User: The target is a DoxX family protein from Mucilaginibacter, possibly one domain of it, and the binder is an antibody Fv.
Target sequence: MTKTKLIIYWLATTLVAVGMFGSGMAQIMHAKEMIDLVVPLGYPEYLLYIIGTWKVLGAITIVVPRFPLVKEWAYAGLFFVMTGAFASHLLSGDHSLKGLAGPFFQTVFIILSWYCRPANRRLVPVNQ
Starting design, heavy and light chains: VH: QVQLVQSGAEVKKPGSSVKVSCKASGGLFGGLQASWVRQAPGQGLEWMGSINLILGQTNYAQKFQGRVTITADESTSTAYMELSSLRSEDTAVYYCARGSSGKLRHWGQGTLVTVSS VL: DIQMTQSPSSVSASVGDRVTITCRASQGLRYLANWYQQKPGKAPKLLIYAADDTSSGVPSRFSGSGSGTDFTLTISSLQPEDFATYYCQQYRQFSTFGQGTKVEIK

The two are predicted to dock like this:
Amino acid sequence: MTKTKLIIYWLATTLVAVGMFGSGMAQIMHAKEMIDLVVPLGYPEYLLYIIGTWKVLGAITIVVPRFPLVKEWAYAGLFFVMTGAFASHLLSGDHSLKGLAGPFFQTVFIILSWYCRPANRRLVPVNQ
Amino acid sequence: QVQLVQSGAEVKKPGSSVKVSCKASGGLFGGLQASWVRQAPGQGLEWMGSINLILGQTNYAQKFQGRVTITADESTSTAYMELSSLRSEDTAVYYCARGSSGKLRHWGQGTLVTVSS
Amino acid sequence: DIQMTQSPSSVSASVGDRVTITCRASQGLRYLANWYQQKPGKAPKLLIYAADDTSSGVPSRFSGSGSGTDFTLTISSLQPEDFATYYCQQYRQFSTFGQGTKVEIK
Repeated sequence: MTKTKLIIYWLATTLVAVGMFGSGMAQIMHAKEMIDLVVPLGYPEYLLYIIGTWKVLGAITIVVPRFPLVKEWAYAGLFFVMTGAFASHLLSGDHSLKGLAGPFFQTVFIILSWYCRPANRRLVPVNQ
Repeated sequence: QVQLVQSGAEVKKPGSSVKVSCKASGGLFGGLQASWVRQAPGQGLEWMGSINLILGQTNYAQKFQGRVTITADESTSTAYMELSSLRSEDTAVYYCARGSSGKLRHWGQGTLVTVSS
Repeated sequence: DIQMTQSPSSVSASVGDRVTITCRASQGLRYLANWYQQKPGKAPKLLIYAADDTSSGVPSRFSGSGSGTDFTLTISSLQPEDFATYYCQQYRQFSTFGQGTKVEIK
């Protein structure tokens, strides 16, 4: 593990954790931006509680020590939520940087955080 | 860049139907929702309905329920609106619009449909 | 259906004036109201979405406010190119437009 890779790991992990915790809390609190995303599509407002709660739990999971299997689930969940958000902005017809930059950079940081994990935070193959 | 090009003006007799097309240059990236809005001469905007371009789910304004059919052909990136049992009060400019979540971001040029005996 | 009642129906104002247009919904919308500008012979253009968010390329003199049932479009300093008809739209459940407000130069 190089010093640079460890710096990248903690920087990316911090940015993901802050972003996912903040936006997850905004969804739980039914922030205006989150209402605009779901209610016009006919989704029930309680969907915000579900997704927001999972985002907060995912943010906590990638930060805490131990639980490498649960971390794999958390990274996968955060990855699909962010790539889904990016796709949703593209498919809405809004190609502005305002809606695309956040999901894009969060996805990049999720990948970097996952890839640059130190050995004690990675899943060890069962047959080793 | 998203551009919406609609079919040309039409003159129809009462009791007939009209089908207006709207071709998008952005495919799904022009928005997941294709919507139809009409405007009678000198009047305001009137939302007619929409279609989800992935799921094919349609929503129609109560006023047009039973007379309007909105469809889409993904292979040609074209949405259609068919209005049946035409009356003289259906004379209007018919706009298509693309966007998502009820935001009508991209608009076609409009298609004048004139209903006269 | 959620109805949108827009007032006034027309406004005569001079360049530089502050113009305010209101829209009232028959049911609560949260923030799910849009504003459109339409010039004669042209398709509408989205100005404001989600009550107060400015669409791309819209001048800063246009602003929106409101939540629940009452929504307001404000033009802080009217310009000659702002002569148009303005529409509110709800998008909480399907969609409905207000009847429009024509802004004319005095």
Where does the antibody sit, and what do the reported effects rest on?

Reply: The site combines a helical stretch of the target (K32, I35, D36, V39, P40, L41, E45) with a second patch, L90 to S92, and the loop residues H30, G93, D94 and H95. In the starting model the light chain mostly covers the first stretch and the heavy chain mostly the second. H: and L: mark the antibody's chains, each numbered sequentially. Structures and binding effects alike are computed, not measured. Each trial modifies the parent sequence, meaning the best design so far.

User: Trial 1 combines H:G30->S in CDR-H1 with L:D53->E in CDR-L2. H:G30 only grazes target G93, while L:D53 forms a salt bridge with target K32. Is the variant expected to keep, gain or lose binding?

Reply: Likely to keep it, so the parent sequence stands. H:S30 still only grazes G93, and L:E53 forms salt bridges with K32 and K98. Both acids carry the negative charge that suits these lysines, which probably explains the small effect.

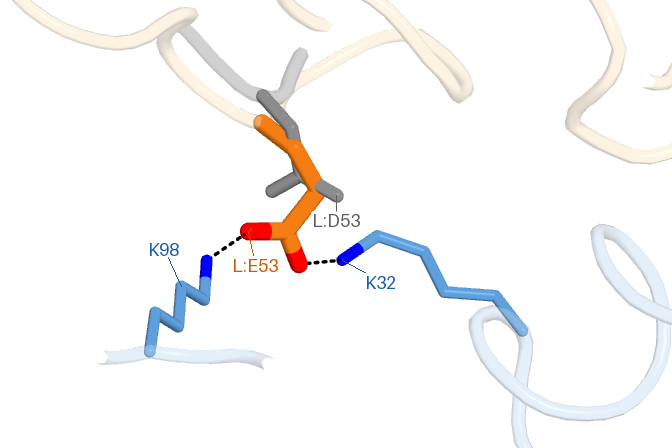
L:D53->E beside target K32 and K98, with the old side chain in gray, the new one in orange and the target's residues in blue. Dashes in these pictures mark polar contacts in a single prediction; the text follows the consensus of the predictions, so the two can differ.

User: Trial 2 pairs H:F29->L in CDR-H1 with L:Y91->R in CDR-L3. H:F29 packs against target L90 and its backbone hydrogen-bonds to H95; L:Y91 hydrogen-bonds to D36 and packs against D36 and P40. Is the variant predicted to strengthen or weaken binding?

Reply: Predicted to weaken it, so the parent sequence is unchanged. The model gives no reliable pose, leaving the new contacts unknown. Leucine lacks phenylalanine's aromatic ring, which may cost packing at L90, but the two substitutions cannot be separated.

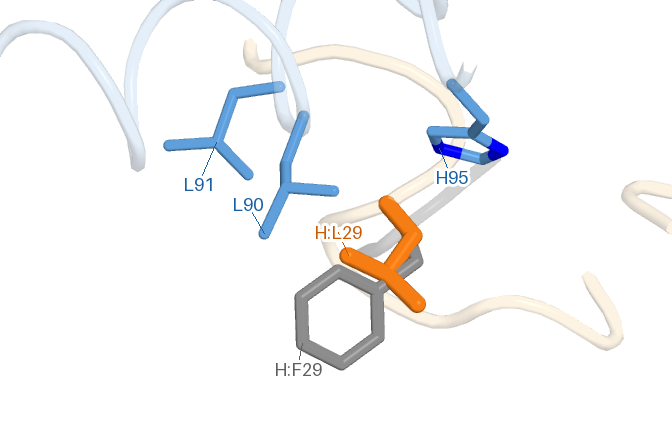
H:F29->L near target L90, L91 and H95.

User: Trial 3 joins H:L28->I in CDR-H1 to L:D52->F in CDR-L2. H:L28 has slight contact with target L91, and L:D52 makes a salt bridge with K32. Does the pair sacrifice predicted binding strength?

Reply: Yes, predicted strength is sacrificed, and the parent sequence stays. The variant's contacts cannot be read with confidence. Phenylalanine has no charge to pair with K32, a likely contributor, though H:L28->I may also matter.

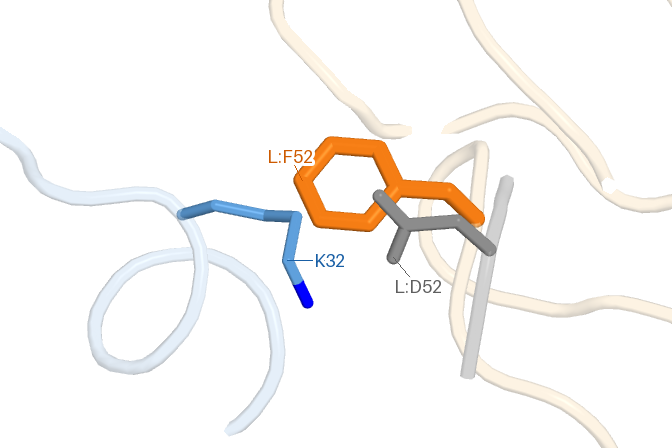
L:D52->F beside target K32.

User: Trial 4 makes H:Q33->Y in CDR-H1 and H:N52->Q in CDR-H2. Neither original residue holds a steady target contact. Is the variant predicted to be a stronger binder than the parent sequence?

Reply: Yes, stronger, and it becomes the new parent sequence. H:Y33 now packs against target L41, while H:Q52 still has no steady contact. Elsewhere, H:S100 packs on P40, H:S101 forms a backbone-to-backbone hydrogen bond with P40, and H:R105 hydrogen-bonds to the backbone of S92. L:L32 loses its packing on D36 and P40. The tyrosine's added nonpolar surface probably helps, but the share due to H:Q52 is unknown.

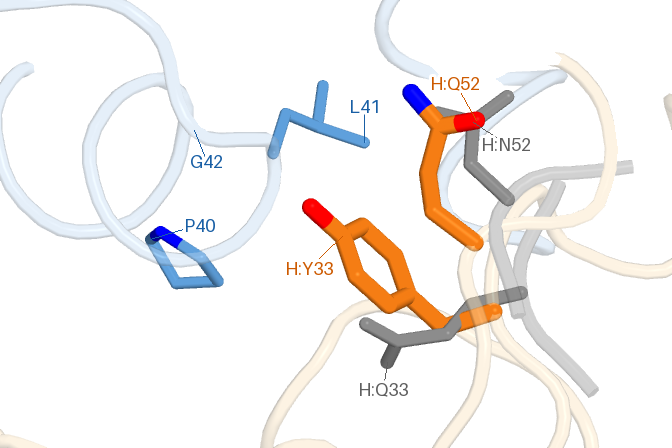
H:Q33->Y and H:N52->Q near target P40, L41 and G42.

User: Trial 5 returns to H:L28->I and adds H:G99->R in CDR-H3. H:L28 lightly touches target L90 and L91; H:G99 lightly touches L91 and S92. Is binding expected to be kept, gained or lost?

Reply: Likely to be lost, by a large margin, so the parent sequence remains. No dependable pose emerges. Arginine is far larger than glycine and may not fit this close to the target, though the isoleucine's part is not isolated.

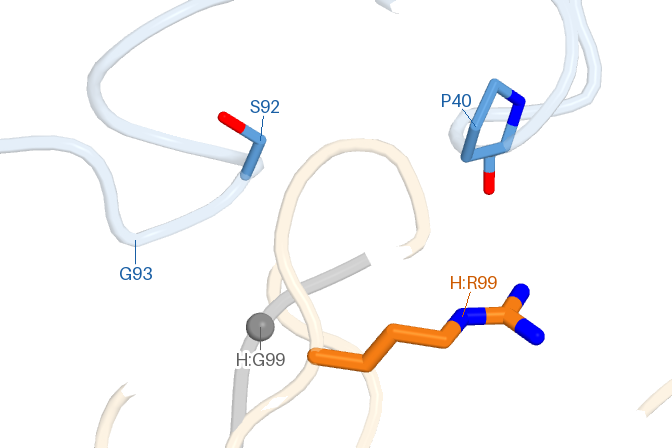
H:G99->R laid onto the earlier design's pose, near target P40, S92 and G93.

User: Trial 6 changes H:R105->N in CDR-H3 and L:Y91->W in CDR-L3. H:R105 forms a salt bridge with target D94, packs on G93 and D94, and hydrogen-bonds to the backbone of S92. L:Y91 hydrogen-bonds to D36 and packs on P40. Is predicted binding stronger or weaker?

Reply: Predicted to be much weaker; the parent sequence holds its place. The replacement contacts are unresolved. Asparagine is much shorter than arginine and may fail to reach D94, but the tryptophan could share the blame.

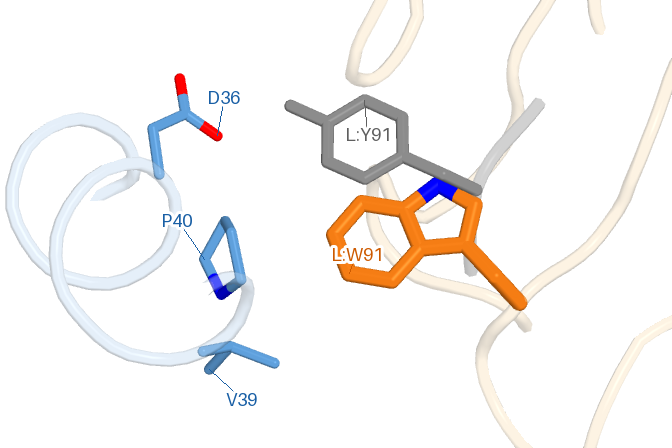
L:Y91->W near target D36, V39 and P40.

User: Trial 7 puts H:S100->F in CDR-H3 together with L:D53->Y in CDR-L2. H:S100 packs on target P40 and S92 and shares a backbone-to-backbone hydrogen bond with S92. L:D53 forms salt bridges with K32 and K98, though it also sits near the like-charged E33. Does this sacrifice predicted strength?

Reply: Yes, a great deal of it, and the parent sequence is kept. The new arrangement is too uncertain to interpret. Phenylalanine's bulk may be hard to fit in serine's place, and tyrosine cannot supply the charge that pairs with the lysines. The trial does not show which matters more.

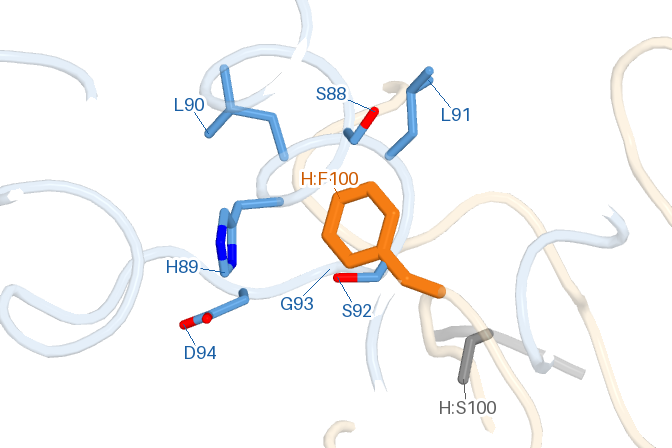
H:S100->F laid onto the earlier design's pose, near target residues S88 to D94.

User: Trial 8 makes L:S56->T in CDR-L2 and L:Y91->M in CDR-L3. L:S56 has no steady target contact; L:Y91 hydrogen-bonds to target D36 and packs on P40. Is this predicted to be a stronger binder than the parent sequence?

Reply: No, about equivalent, so the parent sequence stays. L:T56 just grazes S96. L:M91 keeps the packing on P40 but not the hydrogen bond to D36. H:K103 gains a hydrogen bond to the backbone of D36, H:R105 loses its hydrogen bond to the backbone of S92, and L:D53 now sits near the like-charged D36. Methionine's nonpolar side chain probably suits P40 well enough to preserve the balance.

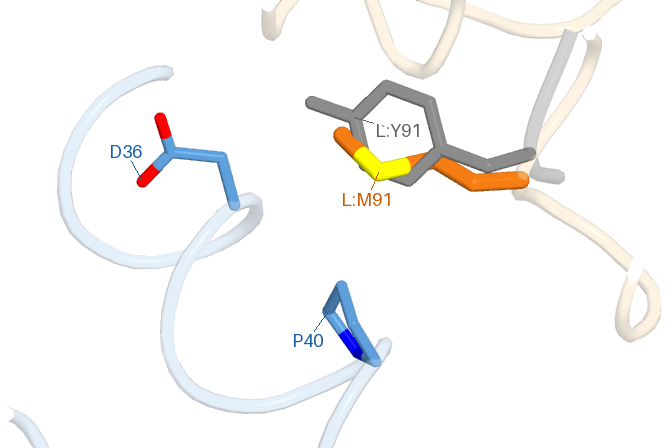
L:Y91->M near target D36 and P40.

User: Trial 9 combines H:G99->V and H:R105->D, both in CDR-H3. H:G99 lightly touches target L91 and S92. H:R105 has the D94 salt bridge, packing on G93 and D94, and the hydrogen bond to the backbone of S92. Is binding expected to be kept, gained or lost?

Reply: Likely to be lost, and heavily; the parent sequence is retained. The modelled pose is not trustworthy. Aspartate would bring a negative charge towards the negative D94, a probable source of repulsion, but H:V99 may contribute.

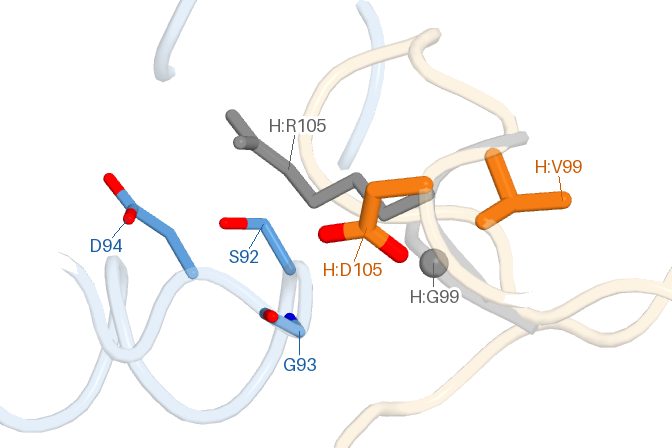
H:R105->D and H:G99->V laid onto the earlier design's pose, near target S92, G93 and D94.

User: Trial 10 pairs H:L32->V in CDR-H1 with L:Y91->K in CDR-L3. H:L32 packs on target L41 and L91 and has a backbone-to-backbone hydrogen bond with L91. L:Y91 hydrogen-bonds to D36 and packs on P40. Is the variant predicted to strengthen or weaken binding?

Reply: Predicted to weaken it severely, leaving the parent sequence in place. The new contacts cannot be assigned. Valine is smaller than leucine and may pack less fully on L41 and L91, while the lysine's separate effect is unknown.

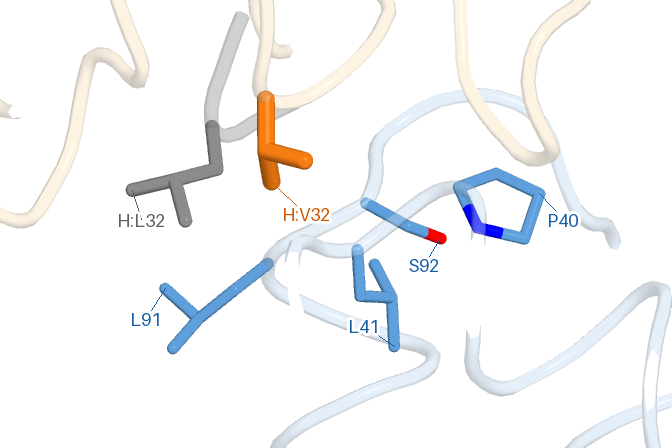
H:L32->V near target P40, L41, L91 and S92.

User: Trial 11 makes H:R105->Y in CDR-H3 and L:T54->H in CDR-L2. H:R105 has the same contacts with S92, G93 and D94 as before; L:T54 only grazes target K98. Does this sacrifice predicted binding strength?

Reply: No, predicted strength is preserved, without a gain that would replace the parent sequence. H:Y105 hydrogen-bonds to D94, and L:H54 has no steady contact. L:L32 gains packing on D36 and P40, while H:S100 loses packing on P40 and S92 and H:S101 loses its backbone hydrogen bond with P40. Tyrosine is probably long and polar enough to stand in for arginine at D94.

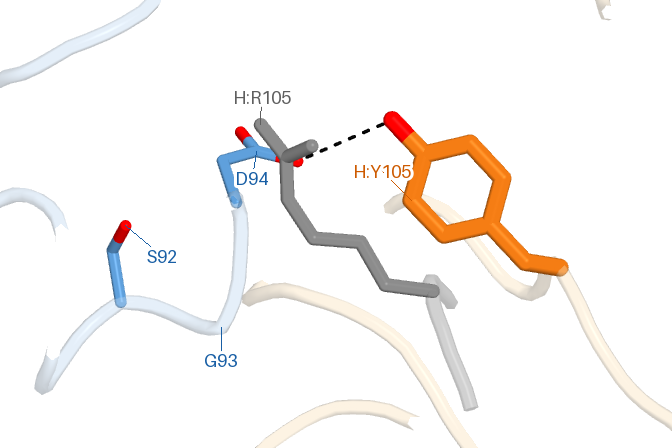
H:R105->Y near target S92, G93 and D94.

User: Trial 12 changes H:F29->W and H:G31->V in CDR-H1. H:F29 packs on target L90 and L91, with its backbone hydrogen-bonded to H95. H:G31 lightly touches L90 through G93. Is the variant predicted to be stronger than the parent sequence?

Reply: No, weaker, so nothing is carried forward. There is no clear pose to compare. Tryptophan is larger than phenylalanine and may crowd the leucines; the effect of H:V31 cannot be separated.

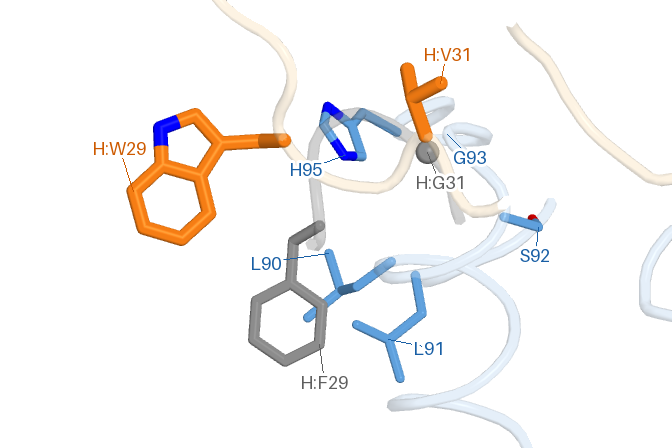
H:F29->W and H:G31->V near target L90, L91, S92, G93 and H95.

User: Trial 13 joins H:G31->L in CDR-H1 to H:G99->N in CDR-H3. Both glycines make only light contacts, H:G31 with target L90 through G93 and H:G99 with L91 and S92. Is binding expected to be kept, gained or lost?

Reply: Likely to be gained, and both substitutions enter the new parent sequence. H:L31 has no steady contact, and H:N99 only grazes S92 and G93, but the whole pose shifts. H:Y33 now packs on S92, and H:Q52 packs on L91 and hydrogen-bonds to its backbone. In exchange, H:F29 loses its packing on L91 and its backbone hydrogen bond to H95, and H:L32 loses its backbone hydrogen bond with L91. The gain probably comes through the shift, since the new side chains themselves touch little.

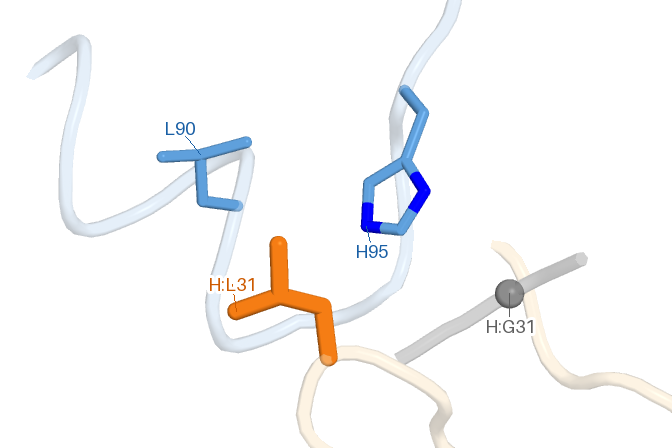
H:G31->L near target L90 and H95, with the old binder laid onto the new pose.

User: Trial 14 makes H:N99->Q and H:S100->F in CDR-H3. H:N99 grazes target S92 and G93; H:S100 grazes S92, G93 and D94. Is predicted binding stronger or weaker?

Reply: Predicted to be weaker, so the parent sequence stays. H:Q99 has no steady contact. H:F100 packs on S92, but H:S101 loses its hydrogen bond to S92. Swapping a polar link for bulk is a likely cost here, although neither substitution is isolated.

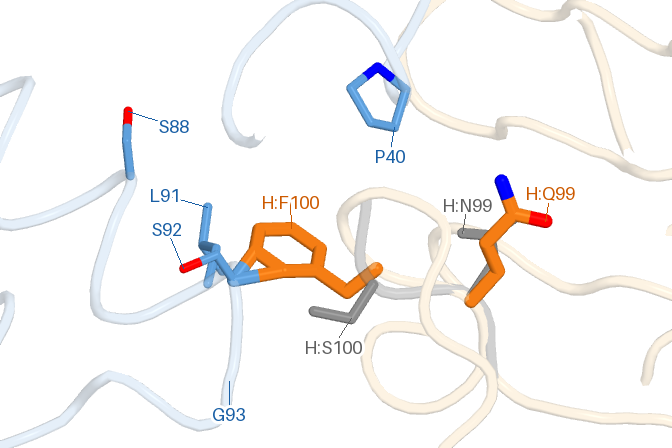
H:S100->F and H:N99->Q near target P40, S88, L91, S92 and G93, with the old binder laid onto the new pose.

User: Trial 15 changes L:R30->Y and L:Y31->S in CDR-L1. L:R30 packs on target I35 and E45 and forms a salt bridge with E45; L:Y31 packs on K32. Does the pair sacrifice predicted strength?

Reply: No, predicted strength improves, and this becomes the parent sequence. L:Y30 packs on H30, I35 and E45 and hydrogen-bonds to E45, while L:S31 still packs on K32. H:S100 gains a hydrogen bond to the backbone of G93, and H:L55 loses packing on L91. Tyrosine probably helps by joining aromatic packing to a polar link, though the serine's share is unknown.

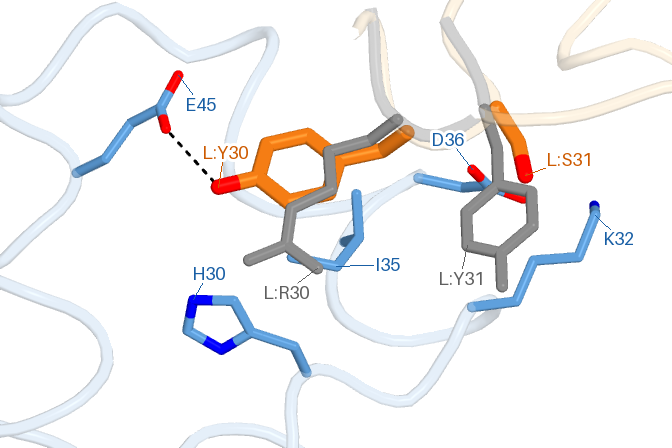
L:R30->Y and L:Y31->S near target H30, K32, I35, D36 and E45.

User: Trial 16 pairs H:S101->T in CDR-H3 with L:Y91->H in CDR-L3. H:S101 hydrogen-bonds to target S92 through both backbone and side chain; L:Y91 packs on P40. Is this predicted to be a stronger binder than the parent sequence?

Reply: No, far weaker, and the parent sequence is unchanged. The model does not settle on a credible pose. Threonine keeps the hydroxyl but is bulkier, which may disturb the fit at S92; histidine's contribution remains open.

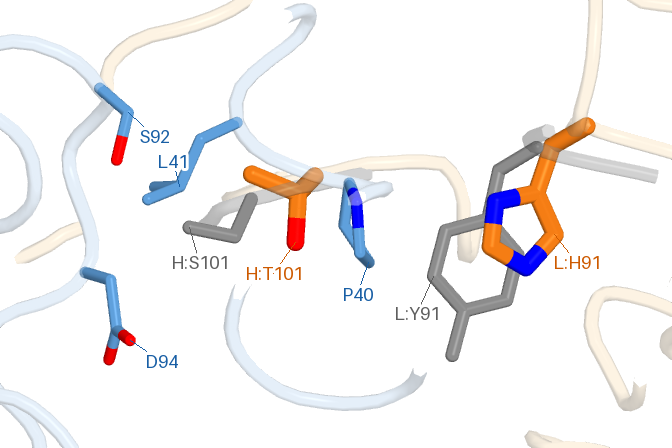
H:S101->T and L:Y91->H near target P40, L41, S92 and D94.

User: Trial 17 makes H:S100->F and H:S101->P in CDR-H3. H:S100 hydrogen-bonds to the backbone of target G93, and H:S101 has its paired hydrogen bonds with S92. Is binding expected to be kept, gained or lost?

Reply: Likely to be lost, by a wide margin, so the parent sequence stands. H:F100 packs on P40, L41, S92 and D94, and H:P101 packs on P40, but the serines' hydrogen bonds disappear, as does the one from H:R98 to H95. Neither new side chain can hydrogen-bond, so added packing probably fails to repay the lost polar links.

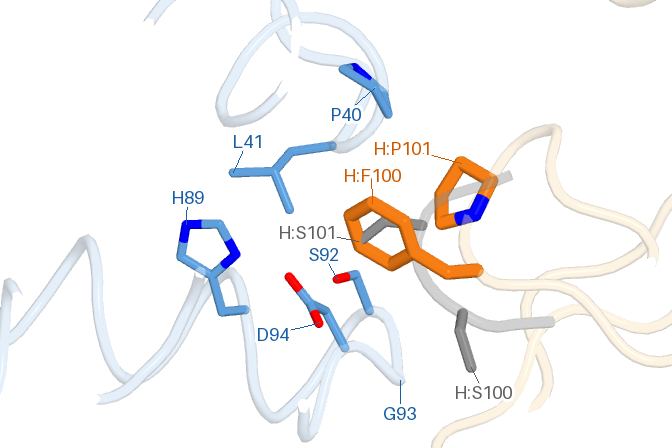
H:S100->F and H:S101->P near target P40, L41, H89, S92, G93 and D94.

User: Which design is best overall?

Reply: The one from trial 15, carrying H:G31->L, H:Q33->Y, H:N52->Q, H:G99->N, L:R30->Y and L:Y31->S. It is predicted to bind far more strongly than the starting design, with moderate confidence in its modelled interface.
Final design, heavy and light chains: VH: QVQLVQSGAEVKKPGSSVKVSCKASGGLFGLLYASWVRQAPGQGLEWMGSIQLILGQTNYAQKFQGRVTITADESTSTAYMELSSLRSEDTAVYYCARNSSGKLRHWGQGTLVTVSS VL: DIQMTQSPSSVSASVGDRVTITCRASQGLYSLANWYQQKPGKAPKLLIYAADDTSSGVPSRFSGSGSGTDFTLTISSLQPEDFATYYCQQYRQFSTFGQGTKVEIK

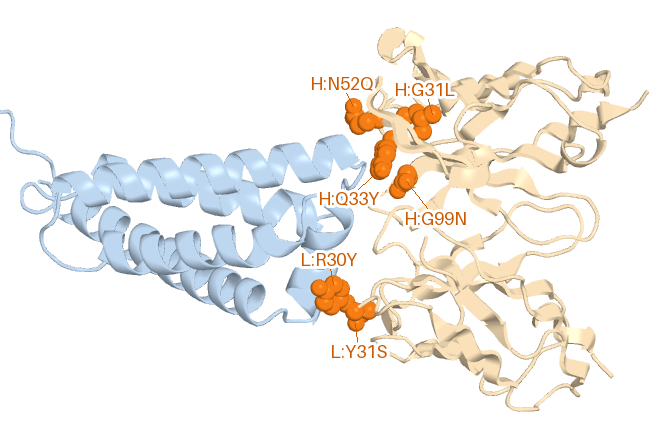
The whole final complex, with the target in pale blue, the binder in pale orange and the side chains that differ from the start as orange spheres.

User: What does this target want from a binder?

Reply: At the L90 to H95 patch, the predictions favor small, polar serines at H:100 and H:101, which hydrogen-bond to G93 and S92. Phenylalanine at H:100 loses in all three of its trials, always beside another substitution. H:Y33 and H:Q52 are worth keeping for their contacts with S92 and L91, and phenylalanine is favored over leucine or tryptophan at H:29, again with paired changes clouding the cause. At H:99, asparagine appears in a winning pair, while arginine, valine and glutamine appear only in losing ones. At H:105, arginine or tyrosine can serve D94; short asparagine and aspartate are best avoided.

On the light chain, the predictions favor tyrosine at L:30 for H30, I35 and E45, and a negative charge at L:52 for K32. At L:53, aspartate and glutamate perform alike, but the final pose places the aspartate near D36, so its benefit there is less certain. L:91 should pack on P40: tyrosine and methionine both serve, while arginine, lysine, histidine and tryptophan occur only in losing pairs. Overall, the favored binder matches the charges at K32 and D94, packs on the exposed nonpolar surface, and keeps bulk away from the serines facing S92 and G93.